The starting design was an 86-residue helical minibinder, modelled with its first helix lying against a DNA-directed DNA polymerase from Gammaproteobacteria, or possibly one domain of that enzyme.

Target sequence: MDRVVVIDTETTGLSPTEGGHRVINIAAVEIVDGVITGKVFHAFINPEGKKSHSKAFKVHKLTDEFLSKQPTFSEIAKPLLEFISGAKLSFYARHFDMPFIQSELDRSGIDVVLSRDFESSCLMVDFANRENNGRYVKLDSACIRYGIDISQRKVHGAAIDAELTAHLYV

Starting binder sequence: MTEEEQKELDRAAKEVYTGLLFYFVNTYGVEMTEEEFQERLRLVLEVLRGAKSEEERREFDERFQEAMGKGSAEALLDLLERERGR

In silico complex, binder last:
């Protein structure tokens, strides 16, 4: 059984270290033997007082008030880890998303190191190399090339983006 | 600063700016090849290695983020070329 989980995040800003930015939305979509199973993990996450940078807010449109009412990463970490357990992790932009998730795991005191404990891939790179003459493009452009419907994507959201990434993966 | 400390700072900076460049492509739709990506990353690291203080590194980081926010491959490359010439 070849189990892959596609993960996408939204954040308050650009770096978990520079400025201490936090994950505010995470989604994970299961793929087994090349088939999207329909199993999904999704959460909005309270950044514990960290406010979104204005440019990040322009992207994700999630208000600080809305997010302040959501569970913290520590509260959703165990269900997330159970969902991804034993899977290969795939991200559209791995080098952006993985450090953010790792930072939240570290902050929560959880002894999991994603680069050590999981095999992972970056679909932007893999798609570029396989199908786009080595050219990195945004998710929308890759989806359009493969005929994947993006008409519902009006705002960046982890659930929509993870679903689109999963369709591109397969 | 020891050689080991410099190597760790270089590794940490590479990790951060690699992530930022992928974010730049995915959020602002600025297309680039792997070659263009690596050249921009190389220029960033060159600038950071030439910085003489943490203040200079922070000033560069602010200008880098401003250039990224313009959503233009030319704006980012222009910044990196000006910074290298210092």
């Amino acid at each position: 059984m070849d189990r892959v989980v596609v993960i996408d995040t939204e954040t308050t800003g650009l770096s978990p270290t520079e400025g201490g930015h936090r994950v505010i939305n995470i989604a994970a979509v299961e793929i087994v033997d090349g088939v999207i199973t329909g199993k999904v993990f999704h959460a909005f996450i309270n950044p514990e007082g960290k406010k979104s940078h204005s440019k990040a807010f322009k992207v994700h449109k999630l208000t600080d008030e809305f997010l302040s009412k959501q569970p913290t990463f520590s509260e959703i970490a165990k269900p997330l880890l159970e969902f991804i357990s034993g899977a290969k992790l795939s991200f559209y932009a791995r080098h952006f998303d993985m450090p953010f998730i790792q930072s939240e795991l570290d902050r929560s005191g959880i002894d999991v190191v994603l680069s050590r404990d999981f095999e992972s891939s970056c679909l932007m790179v893999d798609f570029a190399n396989r199908e786009n003459n080595g050219r990195y493009v945004k998710l929308d452009s890759a989806c359009i090339r493969y005929g994947i419907d993006i008409s519902q994507r009006k705002v960046h959201g982890a659930a929509i983006d993870a679903e689109l990434t999963a369709h591109l993966y397969v | 600063m020891t050689e080991e400390e410099q190597k760790e700072l270089d590794r940490a900076a590479k990790e951060v700016y690699t992530g930022l460049l992928f974010y730049f492509v995915n959020t602002y739709g600025v297309e680039m090849t792997e070659e263009e990506f690596q050249e921009r990353l190389r220029l960033v690291l060159e600038v950071l290695r030439g910085a003489k203080s943490e203040e200079e590194r922070r000033e560069f980081d602010e200008r880098f983020q401003e250039a990224m926010g313009k959503g233009s491959a030319e704006a980012l490359l222009d910044l990196l070329e000006r910074e290298r010439g210092r």

The first helix met the target around Leu14, His95, Phe96, Met124 and Tyr136. The following loop and the start of the second helix ran along target residues Gly134 to Val137, while the third helix approached Leu14 and Glu18. All structures described here, and all gains, losses and neutral effects, were estimated by computation rather than measured. Each mutant was compared with the baseline, the best design up to that point.

Glu34Leu, in the binder's second helix, was predicted to diminish binding severely. Glu34 had formed a hydrogen bond with target Tyr136 and rested against it, while its backbone bonded to that of Gly134. The mutant could not be placed reliably on the target. A leucine side chain cannot form hydrogen bonds, so the loss of the link to Tyr136 was a plausible cause.

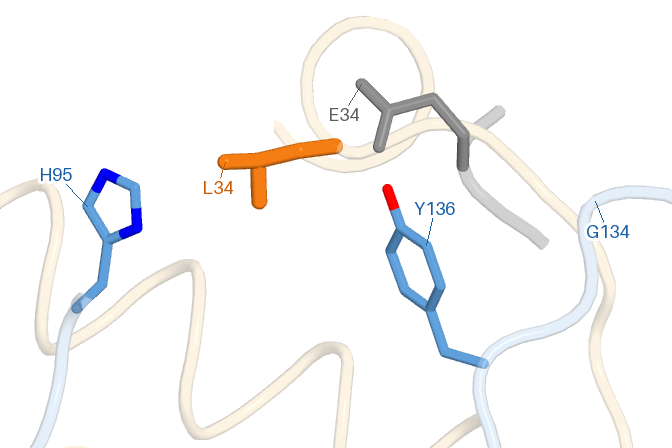
Glu34Leu laid onto the earlier design's pose near His95, Gly134 and Tyr136, with the old side chain gray, the new one orange and target residues blue. Dashes in these pictures mark polar contacts in a single prediction; the discussion ignores those that don't recur across predictions.

With Leu20Met, in the first helix, predicted binding was stronger. Both side chains lay against target Leu14, and the mutant gained a contact between binder Val16 and target Glu18. The flexible methionine may have kept the hydrophobic contact while letting the helix settle more closely. This mutant became the baseline.

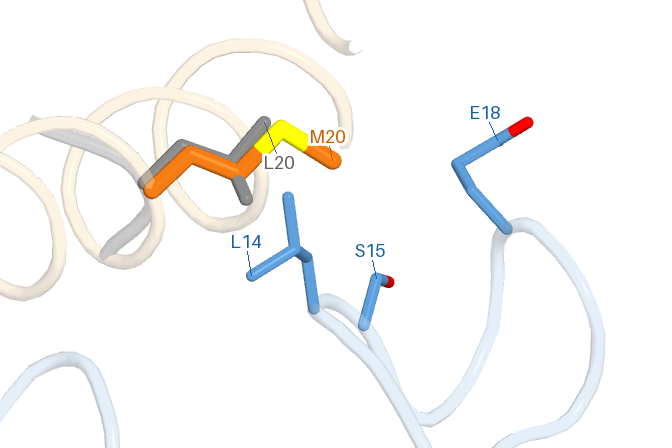
Leu20Met beside target Leu14, Ser15 and Glu18.

Tyr23Asp, one turn along the same helix, was predicted to destabilize the complex greatly. The tyrosine had been seated against target Leu14 and Phe96, and without it no dependable pose emerged. A short, charged side chain probably could neither cover this hydrophobic surface nor tolerate burial against it.

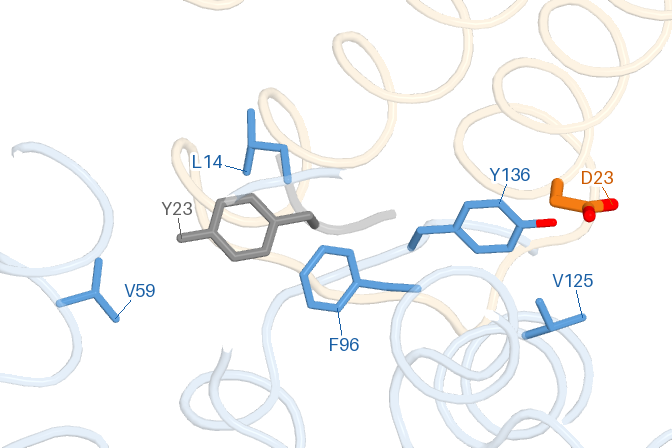
Tyr23Asp laid onto the earlier design's pose near target Leu14, Val59 and Phe96.

At the adjacent position, Phe22Asn made the modelled interaction far weaker. The phenyl ring had nestled among target His95, Met124, Val125 and Tyr136, whereas the mutant had no well-defined binding mode. Asparagine was presumably too small and polar for this largely nonpolar pocket.

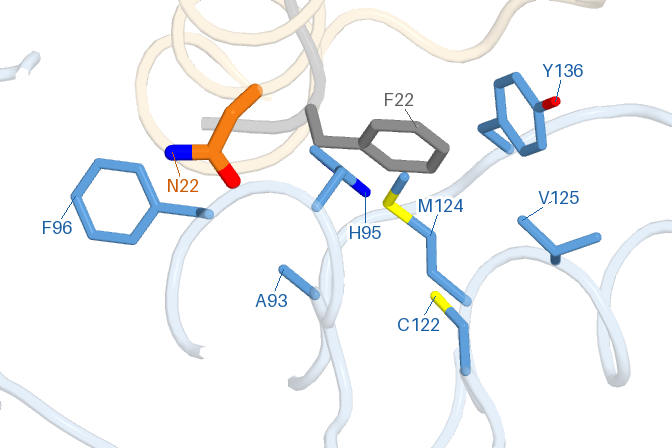
Phe22Asn among target His95, Met124, Val125 and Tyr136.

Glu34Ser was predicted to be highly deleterious, again leaving the binder's placement uncertain. Serine can form hydrogen bonds but is much shorter than glutamate. Since both leucine and serine could in principle have kept the backbone bond to target Gly134, the two results suggested that glutamate's reach and carboxylate together mattered for engaging Tyr136.

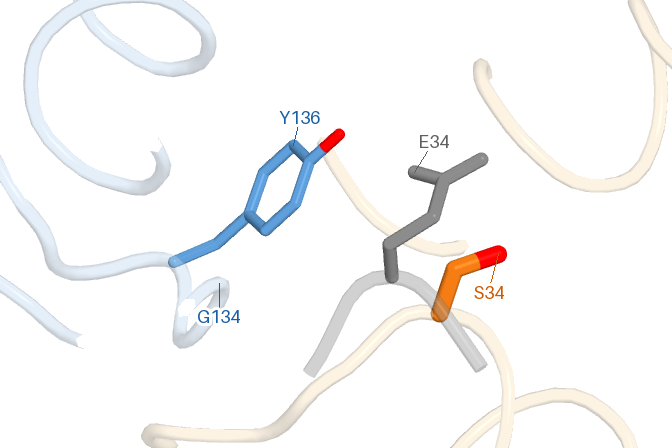
Glu34Ser beside target Gly134 and Tyr136.

Glu66Val, in the third helix, was predicted to be neutral. The glutamate had only grazed target Lys55, and valine made no persistent contact, so there was apparently little to lose. The edit was not kept.

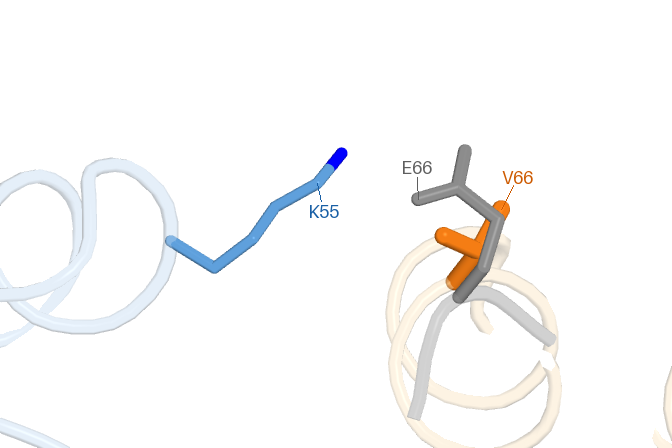
Glu66Val near target Lys55.

Gly69Asp, further along that helix, left predicted binding essentially unchanged. Aspartate leaned on target Lys55, which glycine had scarcely reached, but no salt bridge appeared, and binder Phe22 lost contact with target Tyr136. These changes may have offset each other, and Gly69 was retained.

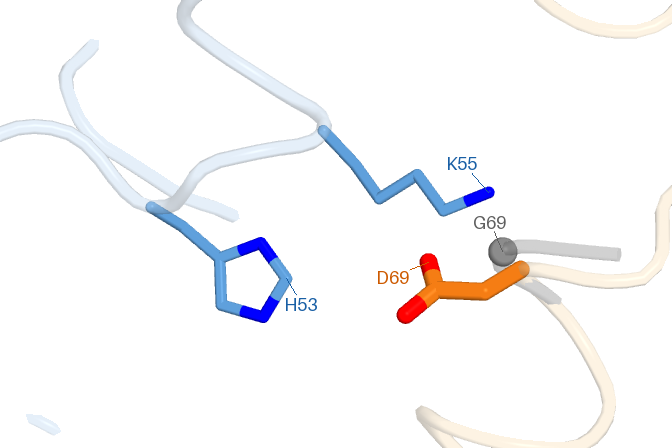
Gly69Asp near target His53 and Lys55.

Gln65Trp, also in the third helix, was predicted to boost binding. Glutamine had contacted only target Leu14, whereas tryptophan spread across Gly13, Leu14, His53, Lys55 and Ala56. The broad indole ring likely suited a patch offering backbone, a histidine ring and aliphatic carbons to lie against. The edit joined Leu20Met in the baseline.

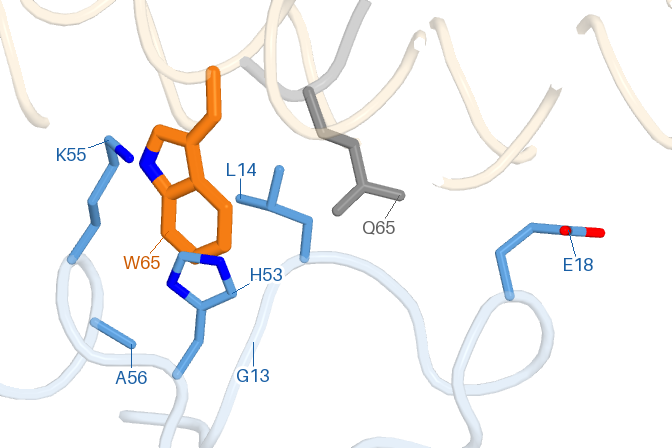
Gln65Trp with target Gly13, Leu14, His53, Lys55 and Ala56.

When Trp65Ser was applied to this baseline, predicted binding was much weaker. The tryptophan's extensive packing gave way to a backbone hydrogen bond with target Lys55. Binder Phe24 also lost contact with target Leu14, and binder Glu62 lost its packing and hydrogen bond with target His53. The large ring therefore seemed to support neighbouring interactions as well as its own.

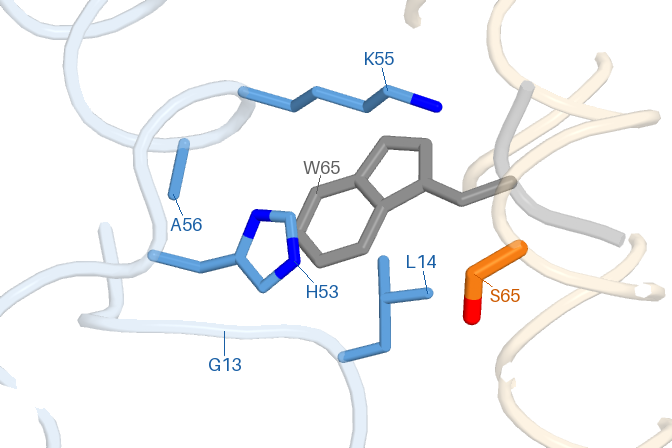
Trp65Ser with target Gly13, Leu14, His53, Lys55 and Ala56.

Val25Asp, in the first helix, was predicted to destabilize the complex markedly. Valine had fitted against target Met124, Tyr136 and Val137, and the mutant yielded no trustworthy arrangement of the two chains. Stripping water from a carboxylate to place it among these side chains was probably too costly.

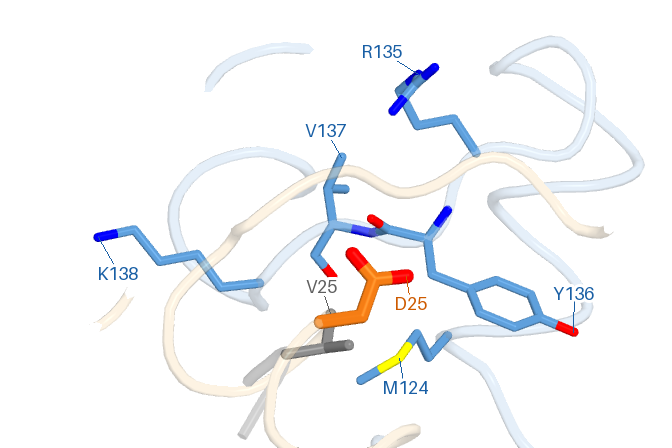
Val25Asp laid onto the earlier design's pose near target Met124, Tyr136 and Val137.

The modelled interaction grew weaker with Glu62Asp, in the third helix. Glutamate had lain against target His53 and hydrogen-bonded to it, while aspartate only brushed it. Because the charge was unchanged, the shorter reach was the likely explanation.

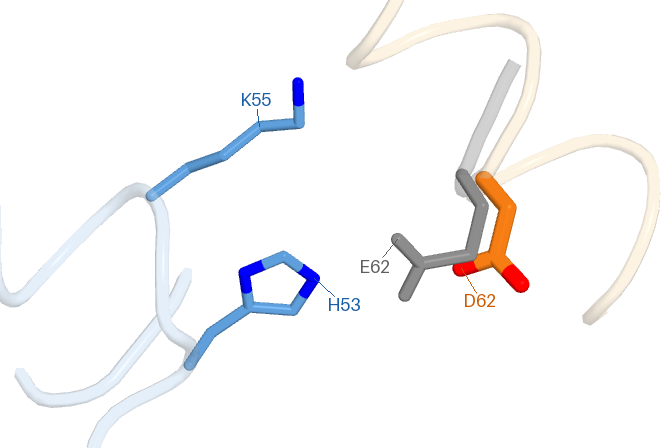
Glu62Asp near target His53 and Lys55.

Leu79Phe, in the fourth helix, was predicted to be beneficial. Neither side chain made lasting contact with the target. Elsewhere, however, binder Glu31 gained a hydrogen bond to target Ser141, and binder Glu66 now lay against target Lys55 and formed a salt bridge with it. The larger ring may have adjusted the packing of the binder's helices, although the contacts did not reveal how. The edit was carried into the baseline.

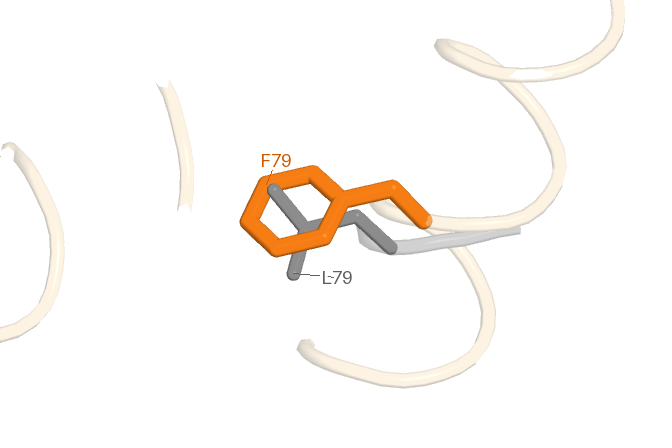
Leu79Phe, with no target residue close enough to be drawn.

Gln6Arg, early in the first helix, had no appreciable effect on predicted binding. Neither residue engaged the target consistently, so the added charge presumably had no partner there. The baseline stayed as it was.

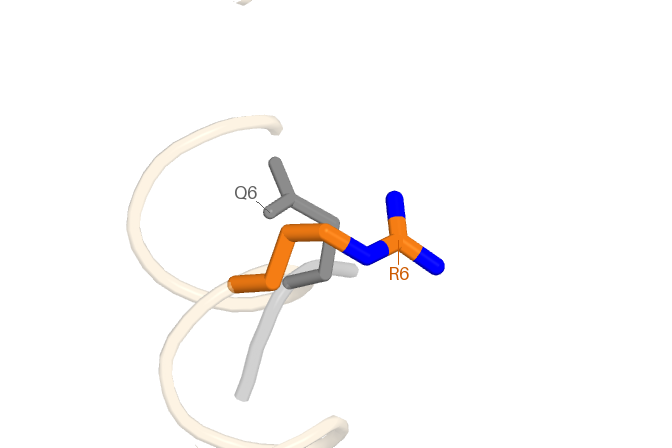
Gln6Arg, with no target residue near enough to be shown.

Asn26Ile, late in the first helix, was predicted to diminish binding. Asparagine had touched target Tyr92 and hydrogen-bonded to the backbone of Leu139. Isoleucine kept the Tyr92 contact and added one with Ala93, but could not form the bond. The extra nonpolar contact apparently did not make up for leaving that backbone group without its partner.

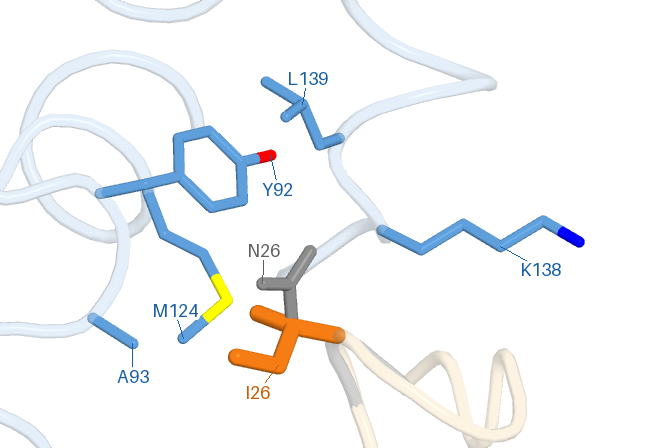
Asn26Ile near target Tyr92, Ala93 and Leu139.

Thr33Ser, in the loop after the first helix, was predicted to be neutral. Both residues merely skimmed target Gly134 and Arg135. The mutant lost the Phe22–Tyr136 and Glu66–Lys55 packing and the Glu31–Ser141 hydrogen bond (binder residues first), so the contacts did not readily explain the unchanged outcome. The edit was not adopted.

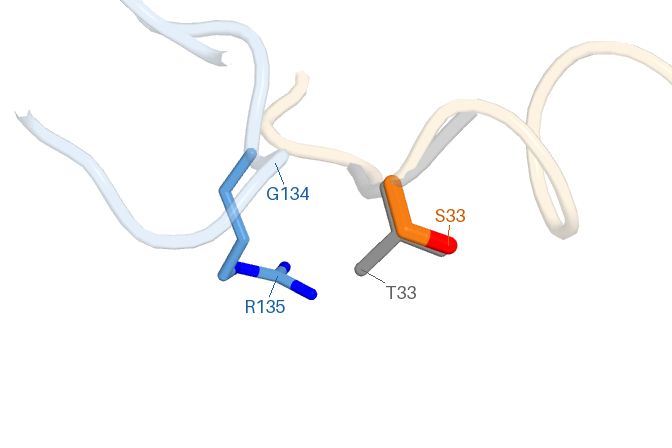
Thr33Ser beside target Gly134 and Arg135.

The best design overall was Leu20Met + Gln65Trp + Leu79Phe. Its predicted binding was far stronger than that of the starting design, and its interface was modelled with confidence.

Final binder sequence: MTEEEQKELDRAAKEVYTGMLFYFVNTYGVEMTEEEFQERLRLVLEVLRGAKSEEERREFDERFWEAMGKGSAEALLDFLERERGR

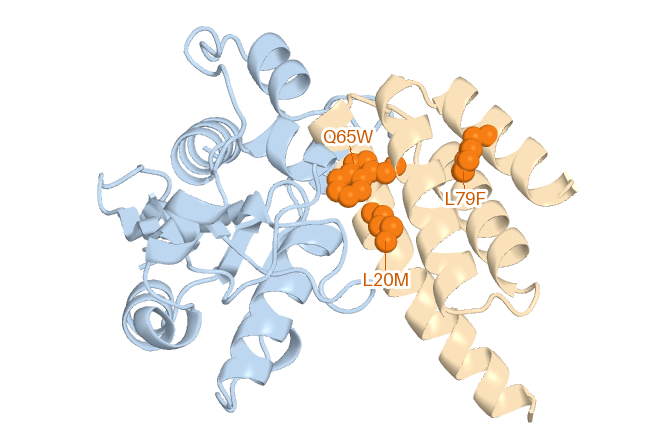
The whole final complex, with the target pale blue, the binder pale orange and the side chains that differ from the start shown as orange spheres.

Taken together, the predictions favored a hydrophobic face on the binder's first helix, with aromatic rings at positions 22 and 23 for the target surfaces around Met124 and Phe96, a compact nonpolar residue at 25, and methionine over leucine at 20. In the third helix, they favored a large aromatic residue at 65, spanning target Leu14 and the His53 to Ala56 patch. Around this core, they favored polar side chains with the right reach: binder Asn26 for the target's Leu139 backbone, Glu34 for Tyr136 and Glu62 for His53. Phenylalanine was preferred at 79, probably for indirect reasons, while the edits tried at 6, 33, 66 and 69 made little difference. The predictions argued against small polar or charged residues at 22, 23, 25 and 65, and against shortening the hydrogen-bonding side chains or making them nonpolar.